# Designing a minibinder for a putative ArsR family transcriptional regulator

Target, from Verrucomicrobiota: MATKKVKADRCVTMLKALADEHRWDIVRTLLAESLSVSQLGERLGMPQPNVSKHLAILRAAGIVVTERVGKEVRGGIAAAFRAELSRNKNRLDLGCCSFDFNAARK

Starting binder: QNLEELFEEAFEEVKREFPNDKEFLKEFRSMLRVFGKEPPPKSEEQYELTKEAHQRVFEEEIEERRRKRRQ

The two are predicted to dock like this:
Amino acid sequence: MATKKVKADRCVTMLKALADEHRWDIVRTLLAESLSVSQLGERLGMPQPNVSKHLAILRAAGIVVTERVGKEVRGGIAAAFRAELSRNKNRLDLGCCSFDFNAARK
Amino acid sequence: QNLEELFEEAFEEVKREFPNDKEFLKEFRSMLRVFGKEPPPKSEEQYELTKEAHQRVFEEEIEERRRKRRQ
């Protein structure tokens, strides 16, 4: 009972963090390549303040990390999150639901 | 009895409660588009777990928006 509630809370936390088309696109982009805030903005057609806000949300959920490199902030996928996806064929299994990061809809 | 019906019902509720909140409607639709990328549940048991988690997300997002409206 307590174990089910803890797993459901994690699922809700992760769902909320990923529940935005821009955040989804940022995660998919960073899975392929680490990029700065300015590079993400250019790649995704998104104002840098919006990129920064989305990165902060993703960082709080443990999905991304950020690092200052010179005058720039670079984003990357958190090592634990990448390892979890790699062990599961790039699928995020939350127990209550899952997401497939291999699914490029063409 | 599928997730698409759940999402549609949730969006109709949001439109009824927040008819003039264009920003929230856009954000809620964006969320539902991401949820639409999920594979369908493989069993009735999995469906119930998925439904419960998404309903909690909807409730939390709506309640948060209600608090902002009161300010």

The site combines a helical stretch of the target, including V12, L15, E21 and W24, with a loop and strand running from G95 to D100. The binder meets it with helix 2, helix 3 and the loop between them.

All structures and outcomes here are computed, with each design judged at its modelled interface, and none is measured. Each candidate makes one or more swaps in the current lead, the best binder so far.

## The helical face

What happens with A53K, at a helix 3 alanine that rests against target C96?

Prediction: The swap is strongly disfavored by the calculation, and no reliable binding arrangement emerges. A long, charged lysine probably cannot fit this snug, nonpolar spot.

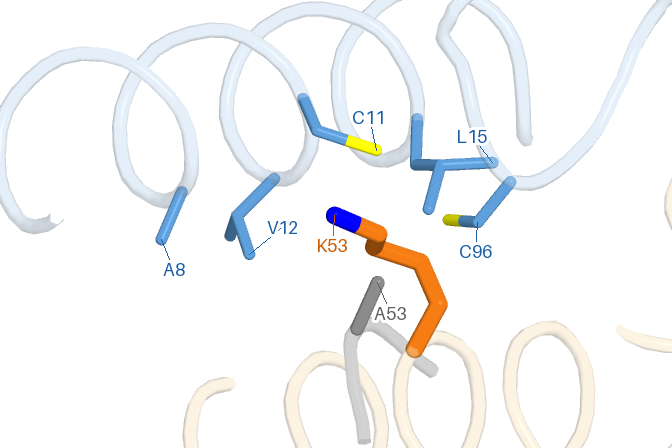
A53K near target V12 and C96, with the old side chain gray, the new one orange and target residues blue. These views use one predicted model apiece and draw its polar contacts as dashes; the text counts only contacts that most of the models share.

What about M31W, where the helix 2 methionine touches target A19?

Prediction: Predicted affinity decreases sharply. The binder cannot be placed with confidence, perhaps because tryptophan is too bulky to sit between the helices.

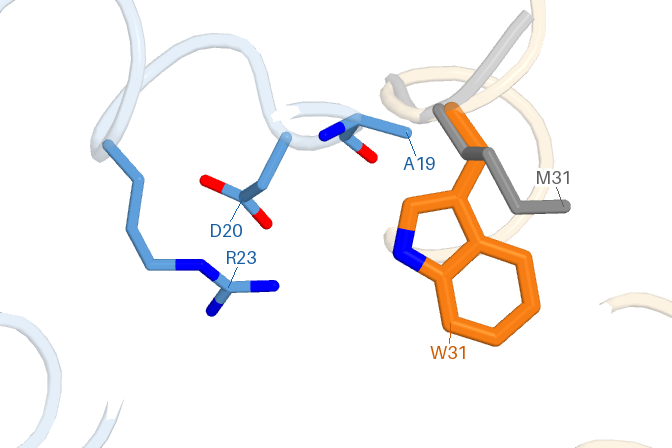
M31W near target A19, D20 and R23.

How does H54V fare, replacing a helix 3 histidine that lies against target L15 and C97?

Prediction: It is expected to hurt considerably. Valine only grazes target L15 and loses C97, so it may leave a gap in this design.

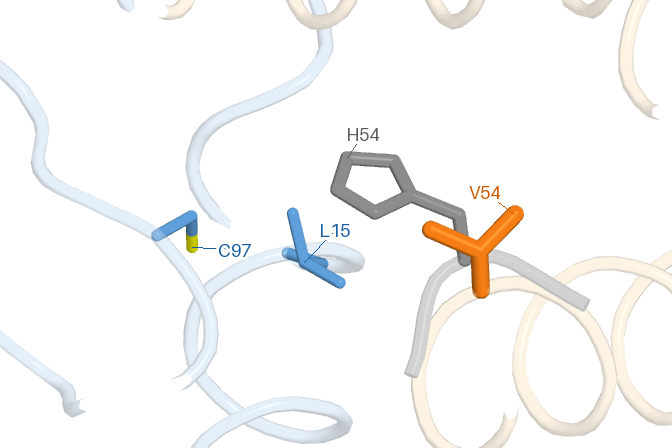
H54V beside target L15 and C97.

What does T50M do, given that this helix 3 threonine hydrogen-bonds to the backbone of target C96?

Prediction: Computed binding is about unchanged. Methionine gives up the hydrogen bonding and merely brushes target C96 and C97, suggesting that those bonds are dispensable.

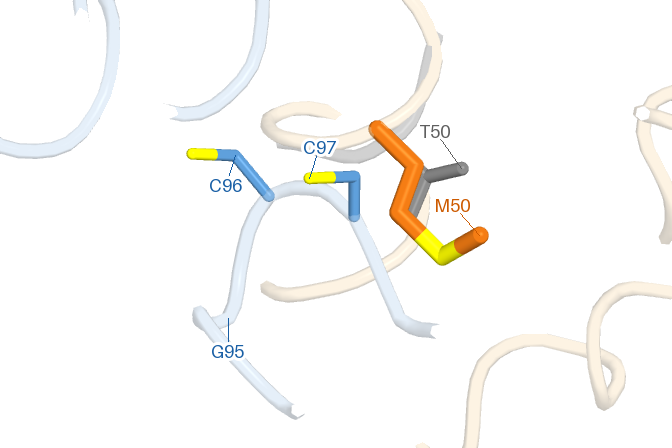
T50M beside target G95, C96 and C97.

What if R33N, V34K, K37F and A53V come together? On the binder, R33 forms a salt bridge with target E21, V34 touches target A19 to E21 and W24, K37 meets target W24, and A53 meets target C96.

Prediction: This candidate is predicted to weaken binding greatly. Binder V53 adds target A8, C11 and V12, and binder F37 reaches target K106. However, the salt bridge disappears and the new lysine approaches positively charged target R105, which may outweigh those gains.

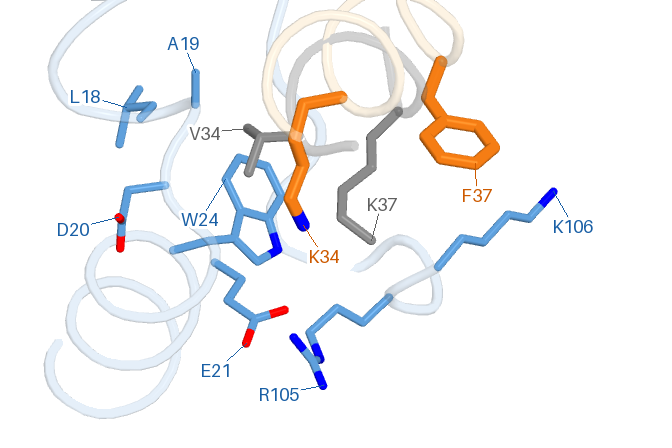
V34K and K37F near target A19, W24, R105 and K106.

## The connecting loop and its neighbors

How do M31Q, E38D, P39V and R56E combine? Binder M31 touches target A19, the loop's E38 meets target F99, neighboring P39 skims target S98, and binder R56 pairs with target D9.

Prediction: The calculation strongly disfavors the set. Glutamine keeps target A19 and valine settles against target S98, but the shorter aspartate hardly reaches target F99. That loss and the broken salt bridge to target D9 are plausible causes.

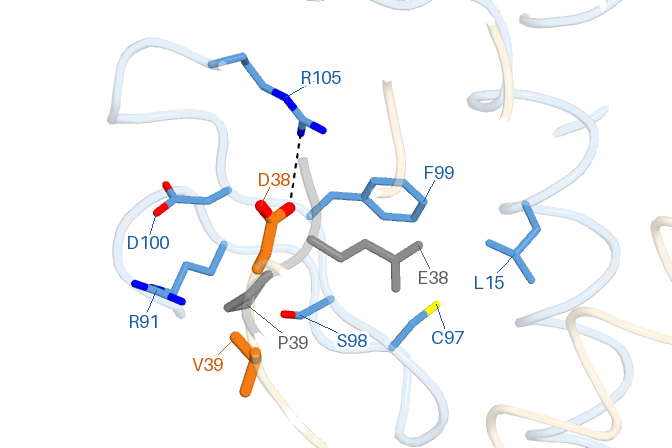
E38D and P39V near target S98 and F99.

What follows from E38L alone, at the loop glutamate lying against target F99?

Prediction: Predicted affinity increases, and this candidate becomes the current lead. Leucine contacts both W24 and F99 of the target, whose aromatic rings probably suit a nonpolar neighbor better than a charged one. Binder K37 also shifts from target W24 to K106.

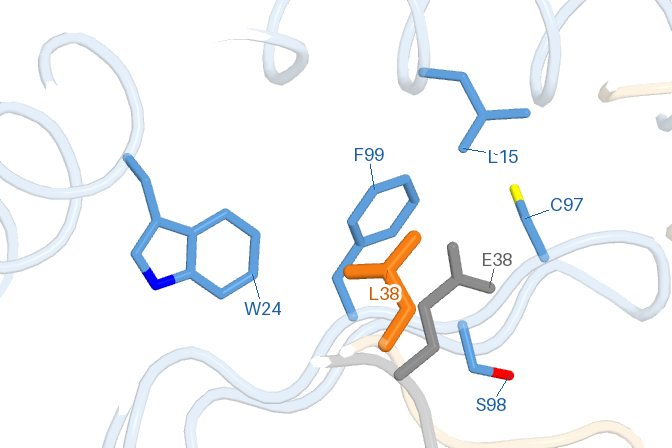
E38L among target L15, W24 and F99.

What about N20D, P39E, L49A and Q55R? Binder P39 touches target R91, S98 and F99, binder L49 touches target C96, and the other two have no stable target contact.

Prediction: Expected binding stays about level, so the swaps are not kept. The glutamate forms a salt bridge with target R91 and hydrogen bonds with S98, while alanine retains target C96. Repulsion from nearby target D100, or the accompanying swaps, may offset the new bonds.

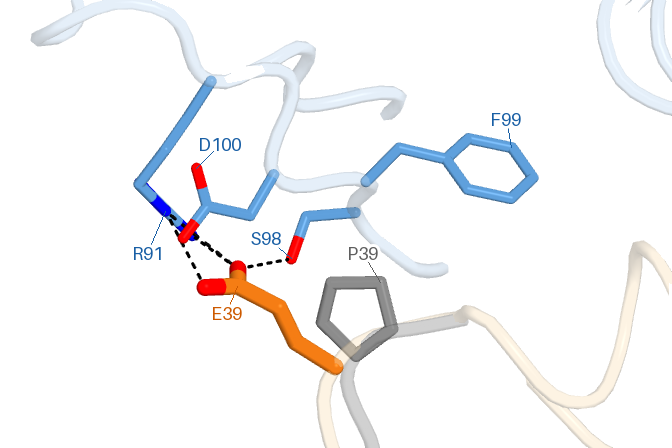
P39E near target R91, S98 and D100.

How does the binder respond to M31L, V34I, F35Y and V57Y? The three helix 2 residues together cover target L15 and A19 to E21, while binder V57 rests on target V12, L15 and K16.

Prediction: A large loss of affinity is predicted, with no dependable model of the complex. Added bulk may crowd the helical face, though no single swap can be blamed.

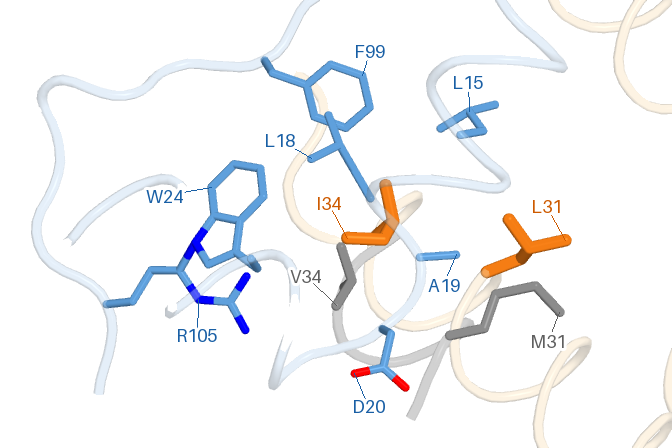
V34I and M31L near target A19, D20 and W24.

What comes of E5G, F35L, P39E and T50A? Binder E5, in helix 1, has no lasting target contact. The phenylalanine touches target L15 and A19, the proline touches target R91, S98 and F99, and the threonine hydrogen-bonds to target C96.

Prediction: The set is predicted to strengthen binding, and all four swaps join E38L in the current lead. Leucine keeps the phenylalanine's partners, alanine just brushes target C96, and glutamate again bonds to target R91 and S98. Those bonds may contribute, but P39E also appeared in a neutral candidate, so the credit stays with the group.

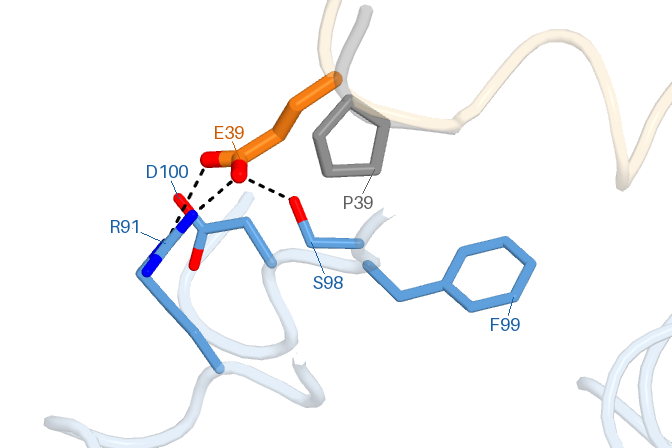
P39E beside target R91, S98, F99 and D100.

Do L38M, E48R, A50S and H54I change anything? Binder L38 now nestles against target L15 and C97 to F99, and binder A50 grazes target C96. The other two hold no steady contact.

Prediction: The calculation finds little difference, and the current lead stays. Methionine keeps target C97 and F99, serine bonds to the backbone of target C96, and isoleucine skims target L15. Position 54 seems to matter less here than in the starting binder.

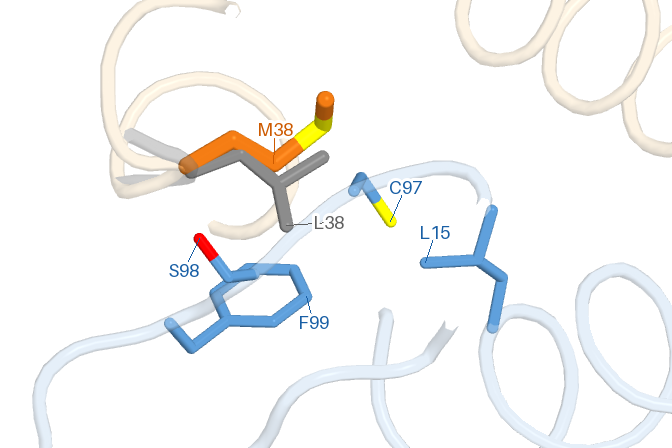
L38M near target L15, C97 and F99.

## The rim and the positions beyond it

What does Q55R do alone, at a helix 3 glutamine with no regular target partner?

Prediction: It is expected to hurt. Arginine finds no partner either, while binder V34, L35 and K37 lose target F99, L15 and W24, respectively. The effect appears indirect.

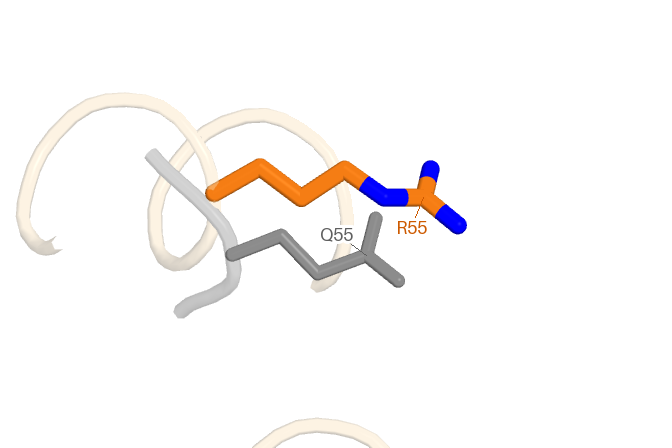
Q55R, with no target residue close enough to draw.

And G36A, at a helix 2 glycine that makes no sustained target contact?

Prediction: Predicted affinity decreases. Alanine stays off the target too, and the same helix 2 contacts are lost as with Q55R, despite gains along helix 3. The added methyl group might shift how helix 2 sits.

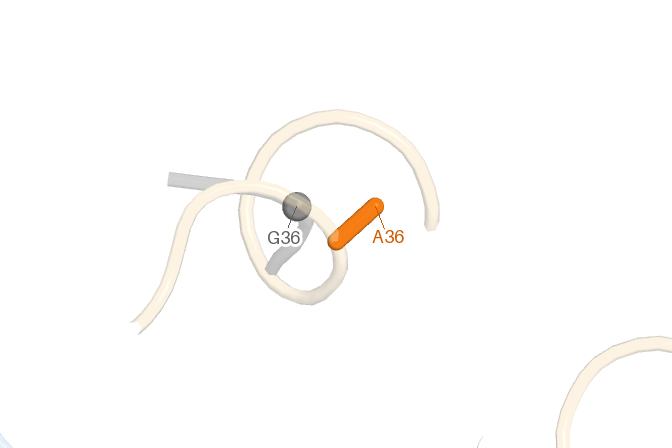
G36A, with no target residue in range.

Does R69L matter, at an arginine near the end of helix 3 with no stable hold on the target?

Prediction: The swap is disfavored by the calculation. Leucine adds no contact, and binder R33 and V34 lose some packing. The contacts do not explain this distant effect.

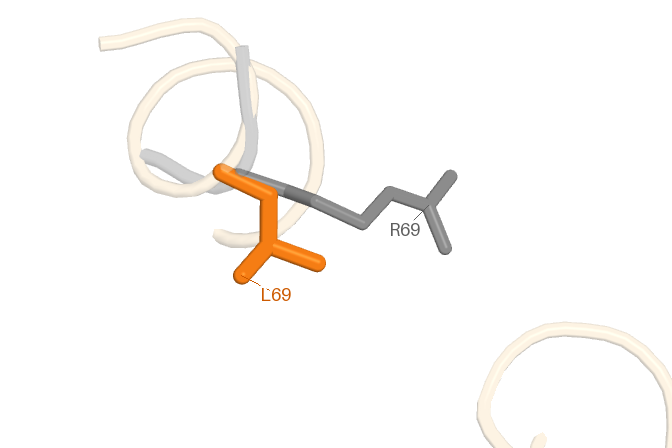
R69L, with no target residue nearby.

What results from S30A, V34Y, K37E and R56E? The serine hydrogen-bonds to target E21, the valine and lysine both touch target W24 and F99, and the arginine pairs with target D9.

Prediction: Binding is predicted to weaken greatly. Tyrosine bonds to the backbone of target L18, but binder A30 and E37 disengage, and the salt bridge to target E21 goes. Binder E56 also faces target D9, probably turning attraction into repulsion.

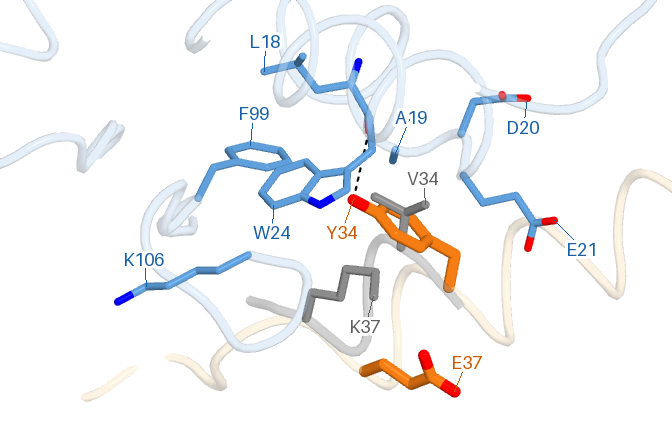
V34Y and K37E near target L18, W24 and F99.

What about E61A, where the helix 3 glutamate only brushes target K16?

Prediction: This candidate is expected to bind less well. Alanine loses that contact, and some helix 2 packing slips. Even a loose attraction to the lysine may be useful.

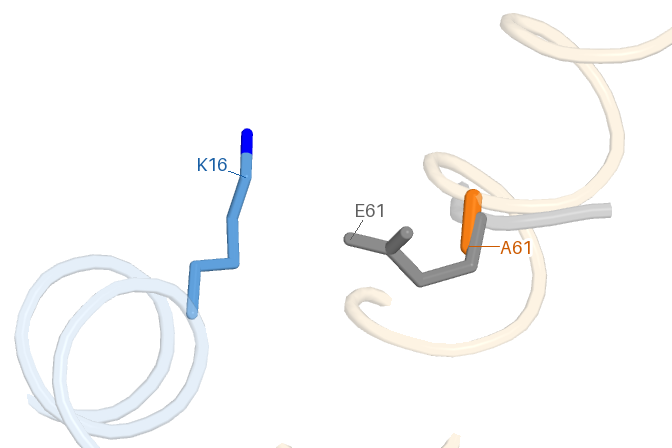
E61A near target K16.

How do S30T, M31L, E39G and K42P fare? The serine bonds to target E21, the methionine touches target A19, the glutamate bonds to target R91 and S98, and the loop lysine sits near like-charged target R91.

Prediction: They are expected to hurt substantially. Threonine loses target E21, leucine and proline scarcely reach target A19 and C96, and glycine keeps only the backbone bond to target S98. These losses probably exceed any relief from removing the lysine's charge.

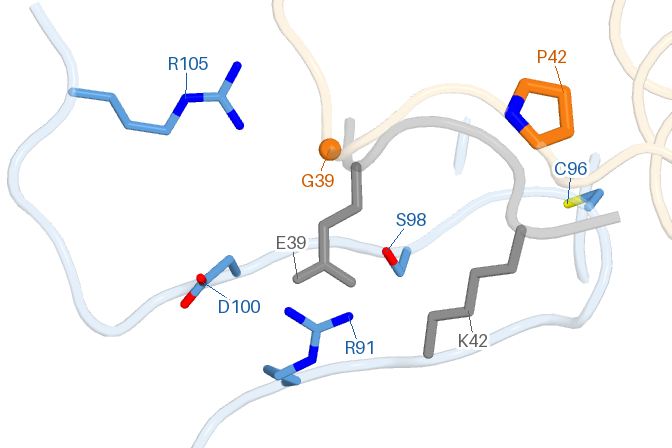
E39G and K42P near target R91, C96 and S98.

## The interface as a whole

The best design by these predictions carries E5G, F35L, E38L, P39E and T50A: QNLEGLFEEAFEEVKREFPNDKEFLKEFRSMLRVLGKLEPPKSEEQYELAKEAHQRVFEEEIEERRRKRRQ

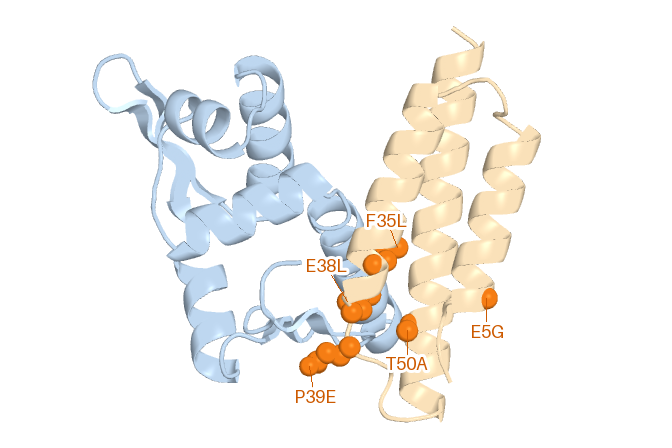
The final complex, with the target pale blue, the binder pale orange and side chains that differ from the start as orange spheres.

The predictions favor a nonpolar binder face of modest bulk: M31, V34 and L35 around target A19, V57 against target V12 and L15, and a small A53 at target C96. The clearest gain is a nonpolar side chain at binder position 38, beside target F99, since E38L helps on its own.

Around this core, the favored design matches charges. Binder R33, E39, R56 and E60 pair with target E21, R91, D9 and K16, respectively, while binder S30 and E39 hydrogen-bond to target E21 and S98.

The calculation argues against lysine at binder position 53, tryptophan at 31 and, in the starting design, valine at 54. It also disfavors combinations that enlarge the core residues or break the salt bridges. Even swaps with little or no target contact, at binder positions 36, 55, 61 and 69, can lower predicted affinity.